# Mutating a nanobody against a Bifidobacterium endonuclease domain

The target was an endonuclease domain-containing protein from Bifidobacterium.

Target sequence: MSDHHVREYDLANTGRARALRRDMTPWERKLWYRFLTGRTPRWRRQKPIGRYIVDFYCAKARLVVELDGGGHYTGGQRVRDEERTRVLEERGMMVVRFANNQVDRMFDAVCARIEQVVRERLAGI

Starting nanobody, numbered sequentially along the chain: QVKLEESGGGLVQAGRSLRLSCAASEHLDSIILMGWFRQAPGKERESVAVIFTKDGFKSYADSVKGRFTISRDNAKKTLYLQMNSLKPEDTAVYYCAATTERNPNYLSWGQGTQVTVSS

Backbone model:
């Protein structure tokens, strides 16, 4: 089910990764419970992928969705986010990010965008 | 911060059309997302139509699908909302909103324009 820094560890580290996961923010809870949980294709939350734990992941579409909590106008933060995206993309993932205020104020648009990206990725598979 | 200025509101009879405009202070390529929101008296402000500017993907509230069309003119730095087949329940203050790449967690708002639809 999950694999960040998971060697064999894939078996034990799935349980350990859950123990190390942080609590979801209110916007992450909204997106998860109102939209992502129970959908087909299946979504996972706080999934280890390589050295990262991503907010939400759809394995069939190889799609990562992340919610940004703010403070992304600094040069250092932007560089770290770009490096994270590049590493995930080298592993075959697509990364889509939303700001918390988009989840708060534009929820239906966020959901429609996620559905559109999933459809496009599945069609290209 | 991007500055936004709405225009085109007014009083119209049900069944007629109105076009709202939103002039932006920045080139639209620097904007991630733009949209129209509305707020009727006693209600929360709600999203009406949103465009993701990079690829032009559009999303509409169910209550306006097939009647409203969001569009943009990059040369004029302007977002539009074409509102056809207007109904009294479309009566609200309409706001333009935008998020830029520089401040993705900040949503800039216009001052709003009143749309009143009479039967």

Every structure and binding outcome here is a computed prediction, not a measurement.

## 1. D55M, N103G, Y106I and L107I

In the binder's CDR2, D55 formed a salt bridge with target R113. In CDR3, N103 had no steady contact, Y106 grazed target N101, and L107 rested against target R105 and M106. The predicted call was much worse. No reliable pose emerged, so the damage could not be traced to any one mutation.

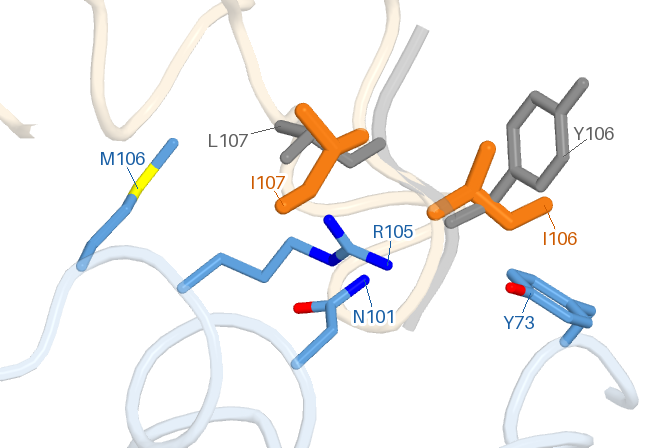
L107I and Y106I near target Y73, N101, R105 and M106, with old side chains gray, new ones orange and target residues blue. Dashes in these pictures mark polar contacts in a single prediction; the description keeps to bonds found in a majority of the models.

## 2. Y106T

This mutant changed only Y106, at the fringe of target N101. With Y106T introduced, predicted affinity held about steady, and the starting design remained the current lead. Threonine made the same faint contact, suggesting that the aromatic ring contributed little.

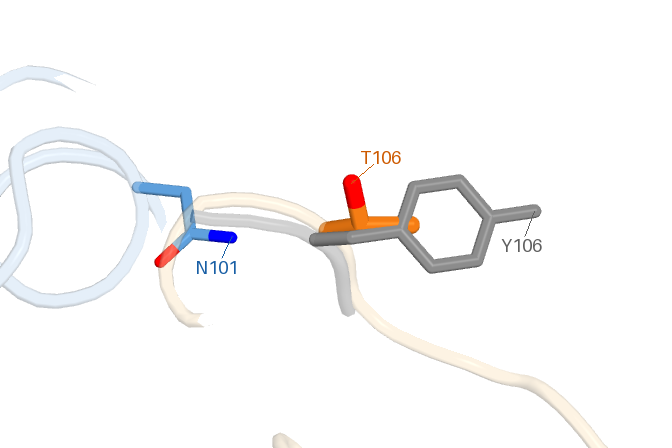
Y106T beside target N101.

## 3. L33K, F52T, D55G and N105K

L33 in CDR1 lay against target Q102 and M106, and F52 in CDR2 covered target F98, A109 and R113. D55 paired with R113, while N105 in CDR3 made a backbone hydrogen bond to target N101. The mutant was predicted to bind far less readily and could not be placed with confidence. Putting charged or small residues in place of greasy ones may have spoiled the fit around M106 and A109.

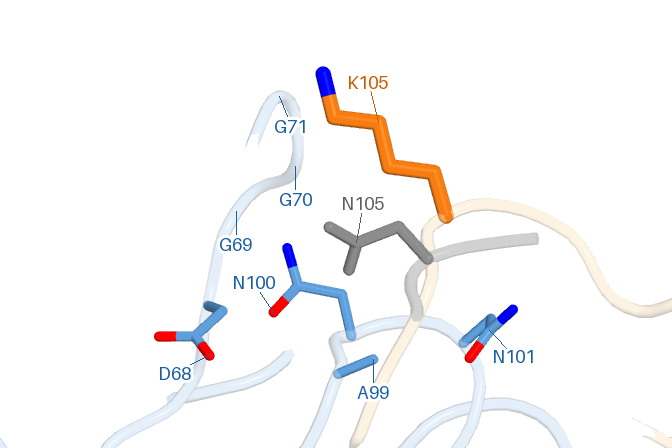
N105K laid onto the earlier pose, near target D68 to G71 and A99 to N101.

## 4. L33W

Here L33, the neighbor of target Q102 and M106, was changed alone. L33W was favorable for predicted binding and became the current lead.

Tryptophan kept both partners, and the surroundings shifted. Binder T99 gained a hydrogen bond to target N101, and binder N105 gained one to the target G69 backbone. Binder F37 and L107 lost touch with M106, as did binder V50 with A109. The larger ring may have reseated the nanobody in a way that favored CDR3's polar contacts.

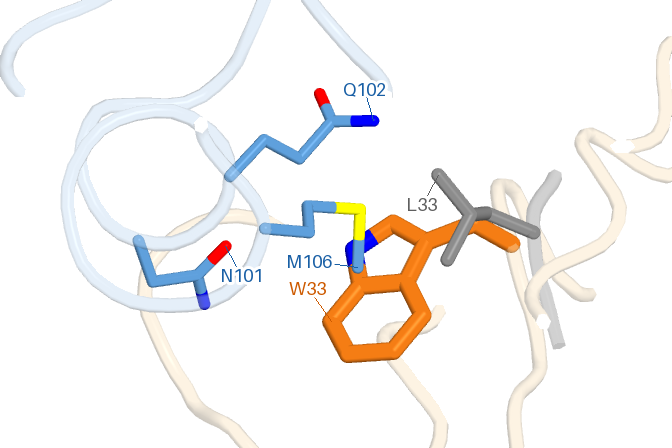
L33W with target N101, Q102 and M106.

## 5. F52Y, D55P, P104I and Y106W

F52 now contacted target F98, M106, A109 and R113, and D55 still paired with R113. In CDR3, P104 leaned on target Y73 and Y106 brushed N101. The computed verdict was far worse, with no dependable pose. Adding one proline and removing another could have distorted both loops, though neither change was tested alone.

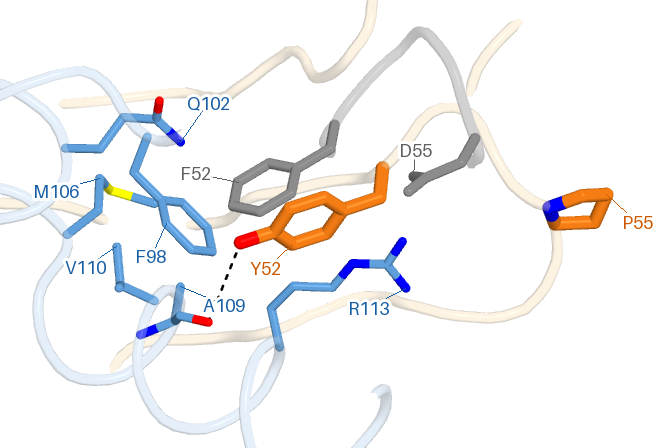
F52Y and D55P near target F98, M106, A109 and R113.

## 6. V50E, S59N and Y106S

In CDR2, V50 touched target M106 and S59 touched target A109, while Y106 only skimmed N101. With these mutations, predicted affinity fell sharply and the docking became uncertain. A glutamate buried against methionine is a plausible culprit, since the charge would lose water without gaining a partner.

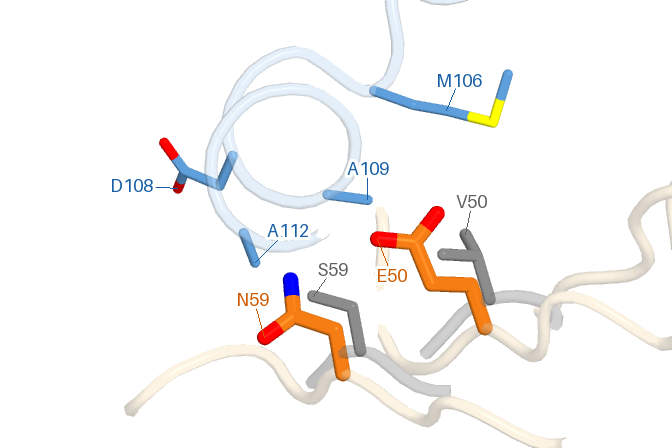
V50E and S59N near target M106, D108, A109 and A112.

## 7. W33Y, S59R and E101D

W33 sat against target Q102 and M106, S59 against A109, and the binder's E101 in CDR3 against Y73. This mutant was expected to bind much less readily, and it yielded no trustworthy complex. Arginine may have been too long for the space beside A109, but the other two mutations could also have contributed.

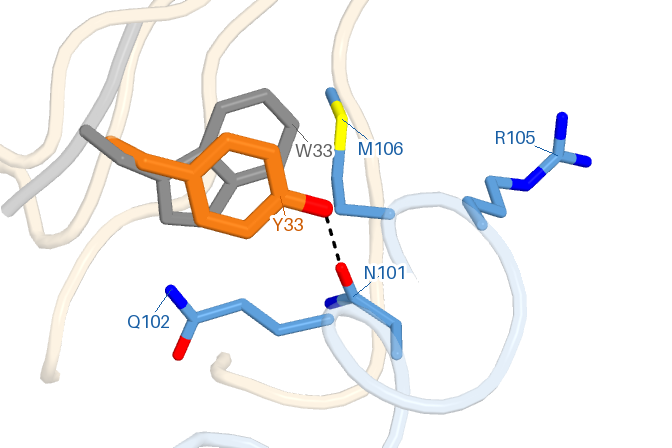
W33Y near target N101, Q102, R105 and M106.

## 8. D55Y

This mutation singled out D55 and its salt bridge to target R113. D55Y was unfavorable for predicted binding, so the current lead stood. Tyrosine made only glancing contact with the arginine, apparently giving up the charge pair without supplying a close fit in return.

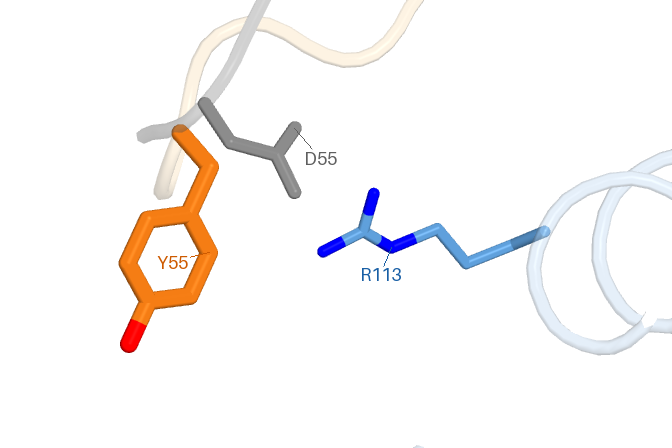
D55Y beside target R113.

## 9. F52R, D55L and L107F

F52 spanned target F98, M106, A109 and R113, D55 paired with R113, and L107 lay along R105. The prediction came out far worse, without a credible pose. Arginine at 52 would put a positive charge on a largely nonpolar patch beside R113 just as the neighboring negative charge disappeared, which may explain the result.

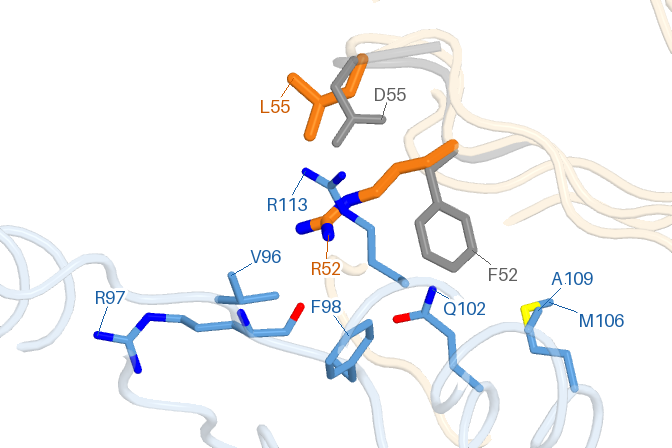
F52R and D55L laid onto the earlier pose, near target F98, M106, A109 and R113.

## 10. K54S

K54 in CDR2 had no steady contact with the target. With serine there, modeled affinity was essentially unchanged, and the mutation was not kept. S54 found no partner either, which fit the flat result, although binder W33 picked up a contact with target N101.

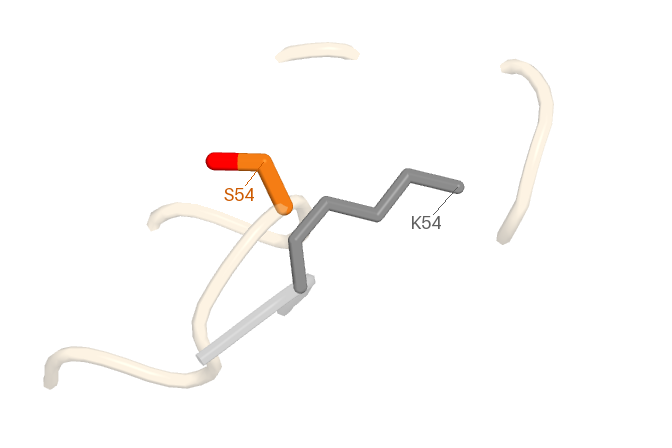
K54S, with no target residue close enough to draw.

## 11. D55N, N103S and P104L

D55 held the salt bridge to target R113, N103 had no regular partner, and P104 rested on target Y73. The binder was now predicted to engage the target far less readily, and its placement was unreliable. Losing proline's rigidity might have loosened CDR3, though no contacts were available to support that reading.

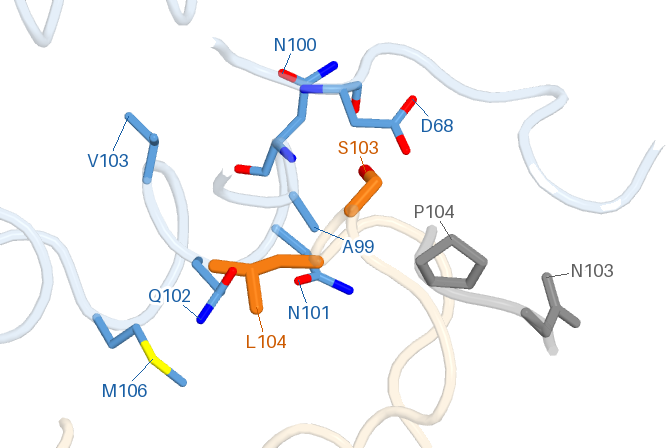
P104L and N103S laid onto the earlier pose, near target D68, A99 to V103 and M106.

## 12. V50R, F57H, R102L and N105D

V50 touched target M106, and F57 in CDR2 lay across target A112, R113 and Q116. In CDR3, R102 grazed Y73 and N105 hydrogen-bonded to the G69 backbone. The set was strongly unfavorable for predicted binding and gave no convincing pose. As in mutant 6, a charge at 50 beside M106 was one suspect among several.

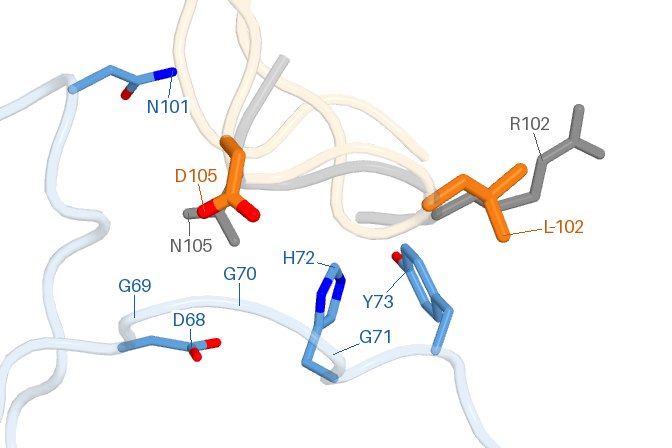
N105D and R102L laid onto the earlier pose, near target D68 to Y73 and N101.

## 13. D55Q

D55, the partner of target R113, was again changed alone. The predicted call was no real difference, and the current lead stayed.

Glutamine settled against R113 without a salt bridge, while binder N105 lost its hydrogen bond to G69. Set beside D55Y, this suggested that the charge was dispensable as long as the side chain stayed in close contact with the arginine.

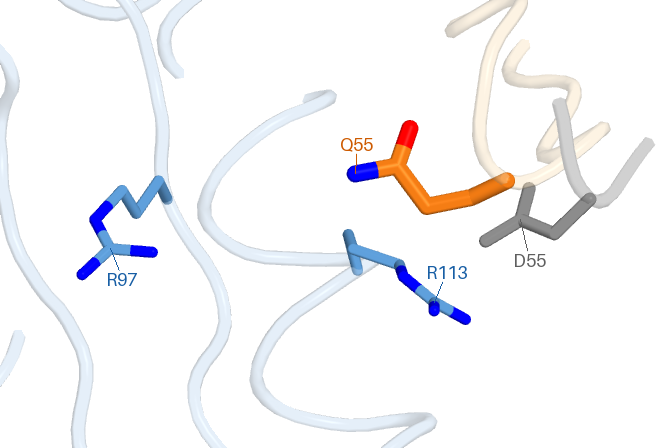
D55Q with target R97 and R113.

## 14. I32L, E101L and N103D

Neither I32 in CDR1 nor N103 had a steady contact, while binder E101 lay against target Y73. With all three mutations introduced, predicted affinity rose, and this mutant became the current lead.

L32 just reached target A99 and Q102, and L101 and D103 had no steady partners. Binder P104, however, gained a backbone hydrogen bond to target N101. The benefit may have come indirectly, through the shape of CDR3, and no single mutation could be credited.

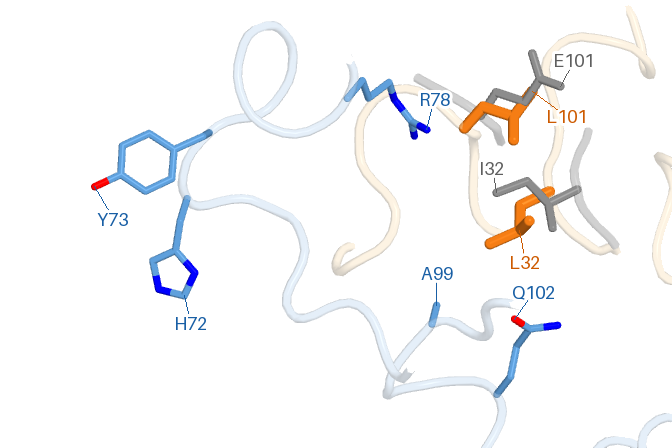
E101L and I32L near target H72, Y73, R78, A99 and Q102.

## 15. T99S

T99 in CDR3 hydrogen-bonded to target N101. Carrying T99S, the binder was predicted to bind less readily, so threonine stayed. Serine kept its hydroxyl but made only faint contact with N101. In this setting, with W33 present, threonine's methyl group may have helped aim the hydroxyl.

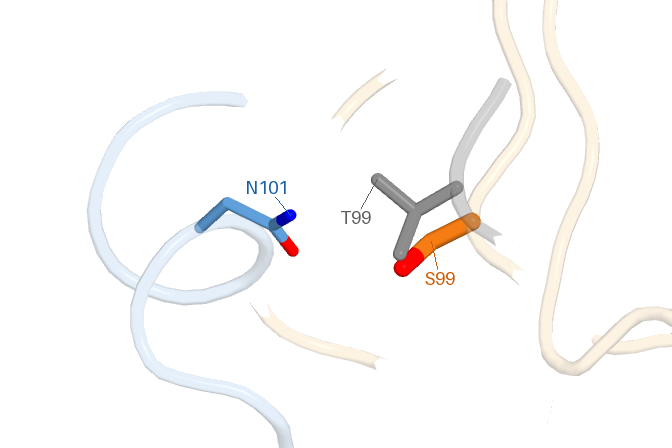
T99S beside target N101.

## 16. P104V, N105S, Y106H and L107F

P104 made a backbone hydrogen bond to target N101, and N105 bonded to the backbones of target G69 and G70. Y106 brushed N101, and L107 touched R105. Together the mutations were about neutral for predicted binding and were not carried forward.

V104 only grazed target A99, S105 took up a backbone hydrogen bond to N101, and H106 stayed peripheral. F107 spread across target N101, Q102, R105 and M106, and binder F37 and S47 reached M106. Meanwhile, binder W33 lost its links to N101 and Q102, F52 left F98, and framework R45 approached the like-charged R105. Gains and losses apparently canceled.

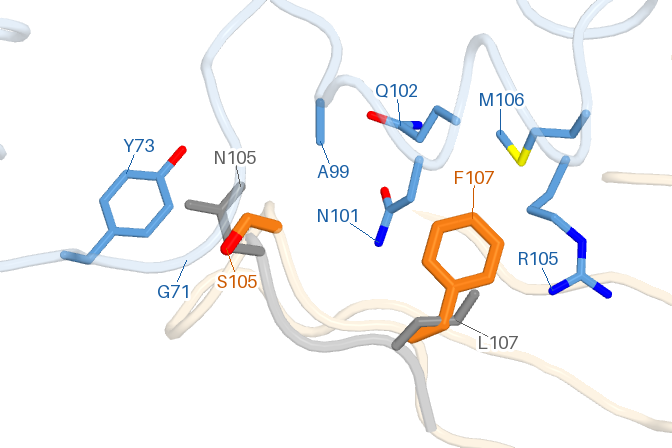
N105S and L107F, with the old binder laid onto the new pose, near target Y73, A99, N101, Q102, R105 and M106.

## 17. L32G, W33A, K54S and T99S

L32 skimmed target A99 and Q102, while W33 hydrogen-bonded to N101 and lay against Q102 and M106. K54 had no steady partner, and T99 bonded to N101. The computed call was better, making this the current lead.

G32 grazed Q102, and A33 still touched Q102 and M106. S54 now hydrogen-bonded to target R113, and S99 to both N101 and Q102. Binder F37 regained M106, V50 regained A109, and F52 traded M106 for V110.

On earlier leads, K54S alone had been neutral and T99S unfavorable in the predictions. Removing bulk at 32 and 33 may have let the nanobody settle where both serines could reach partners, though the gain belonged to the whole combination.

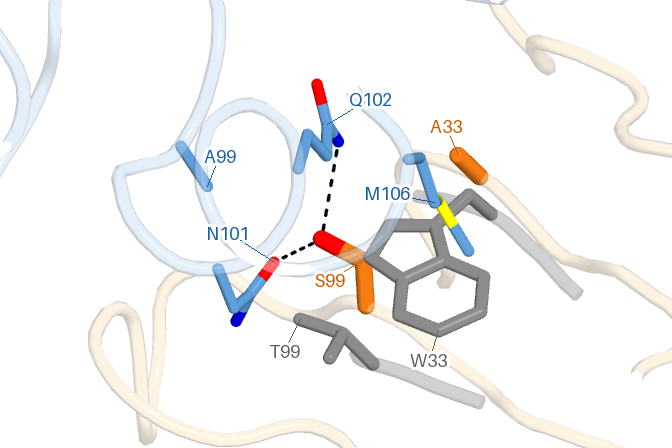
W33A and T99S with target A99, N101, Q102 and M106.

## 18. N105F

N105 now touched target W27 and hydrogen-bonded to target N100. With N105F introduced, predicted affinity stayed about level, and asparagine was retained. Phenylalanine kept the W27 contact without the hydrogen bond, so contact between the rings may have offset the loss.

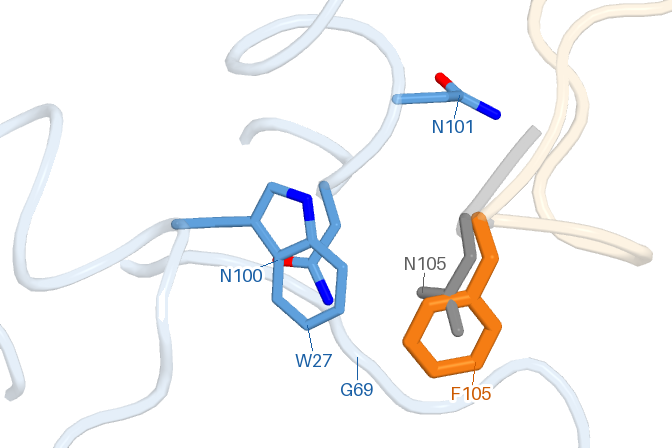
N105F near target W27, G69, N100 and N101.

## What this target wants

The best design was mutant 17, which carried I32G, L33A, K54S, T99S, E101L and N103D relative to the start. It was predicted to bind far better than the starting nanobody, with a confidently modeled interface.

Final sequence: QVKLEESGGGLVQAGRSLRLSCAASEHLDSIGAMGWFRQAPGKERESVAVIFTSDGFKSYADSVKGRFTISRDNAKKTLYLQMNSLKPEDTAVYYCAASTLRDPNYLSWGQGTQVTVSS

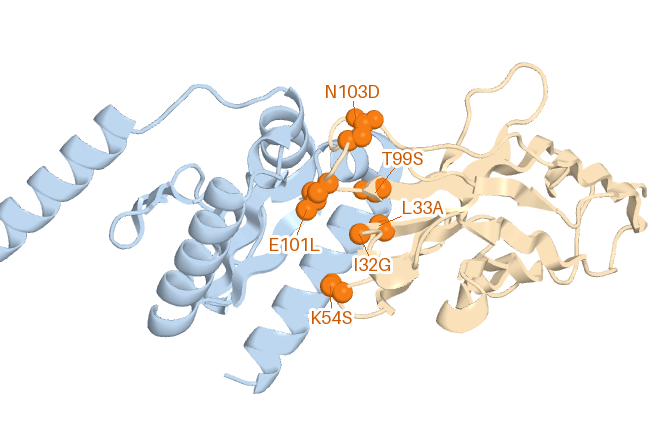
The final complex, with the target pale blue, the binder pale orange and the side chains that differ from the start as orange spheres.

The predictions favored a mostly nonpolar surface against the target's helical stretch from R105 to Q116. Binder F37, V50 and L107 gathered around M106, framework W109 lay against R105, and small S59 fit beside A109. Aromatic F52 covered F98, A109, V110 and R113, with F57 continuing over A112, R113 and Q116. Target R113 also suited polar partners, with serine at 54 and aspartate at 55, where glutamine did about as well.

Around target N101 and Q102, the models favored hydrogen bonds from a hydroxyl at binder 99 and from the CDR3 backbone at 103, 104 and 106. Binder L101 and P104 rested on Y73. Size depended on context: tryptophan at 33 improved on leucine, but the best combination paired alanine there with glycine at 32 and serine at 99. The side chains at 105 and 106 were more forgiving.

The predictions argued against tyrosine at 55 and against serine at 99 while W33 remained. They also suggested keeping charges out of 33, 50 and 52 and bulk out of 59, though those changes were only tried alongside other mutations.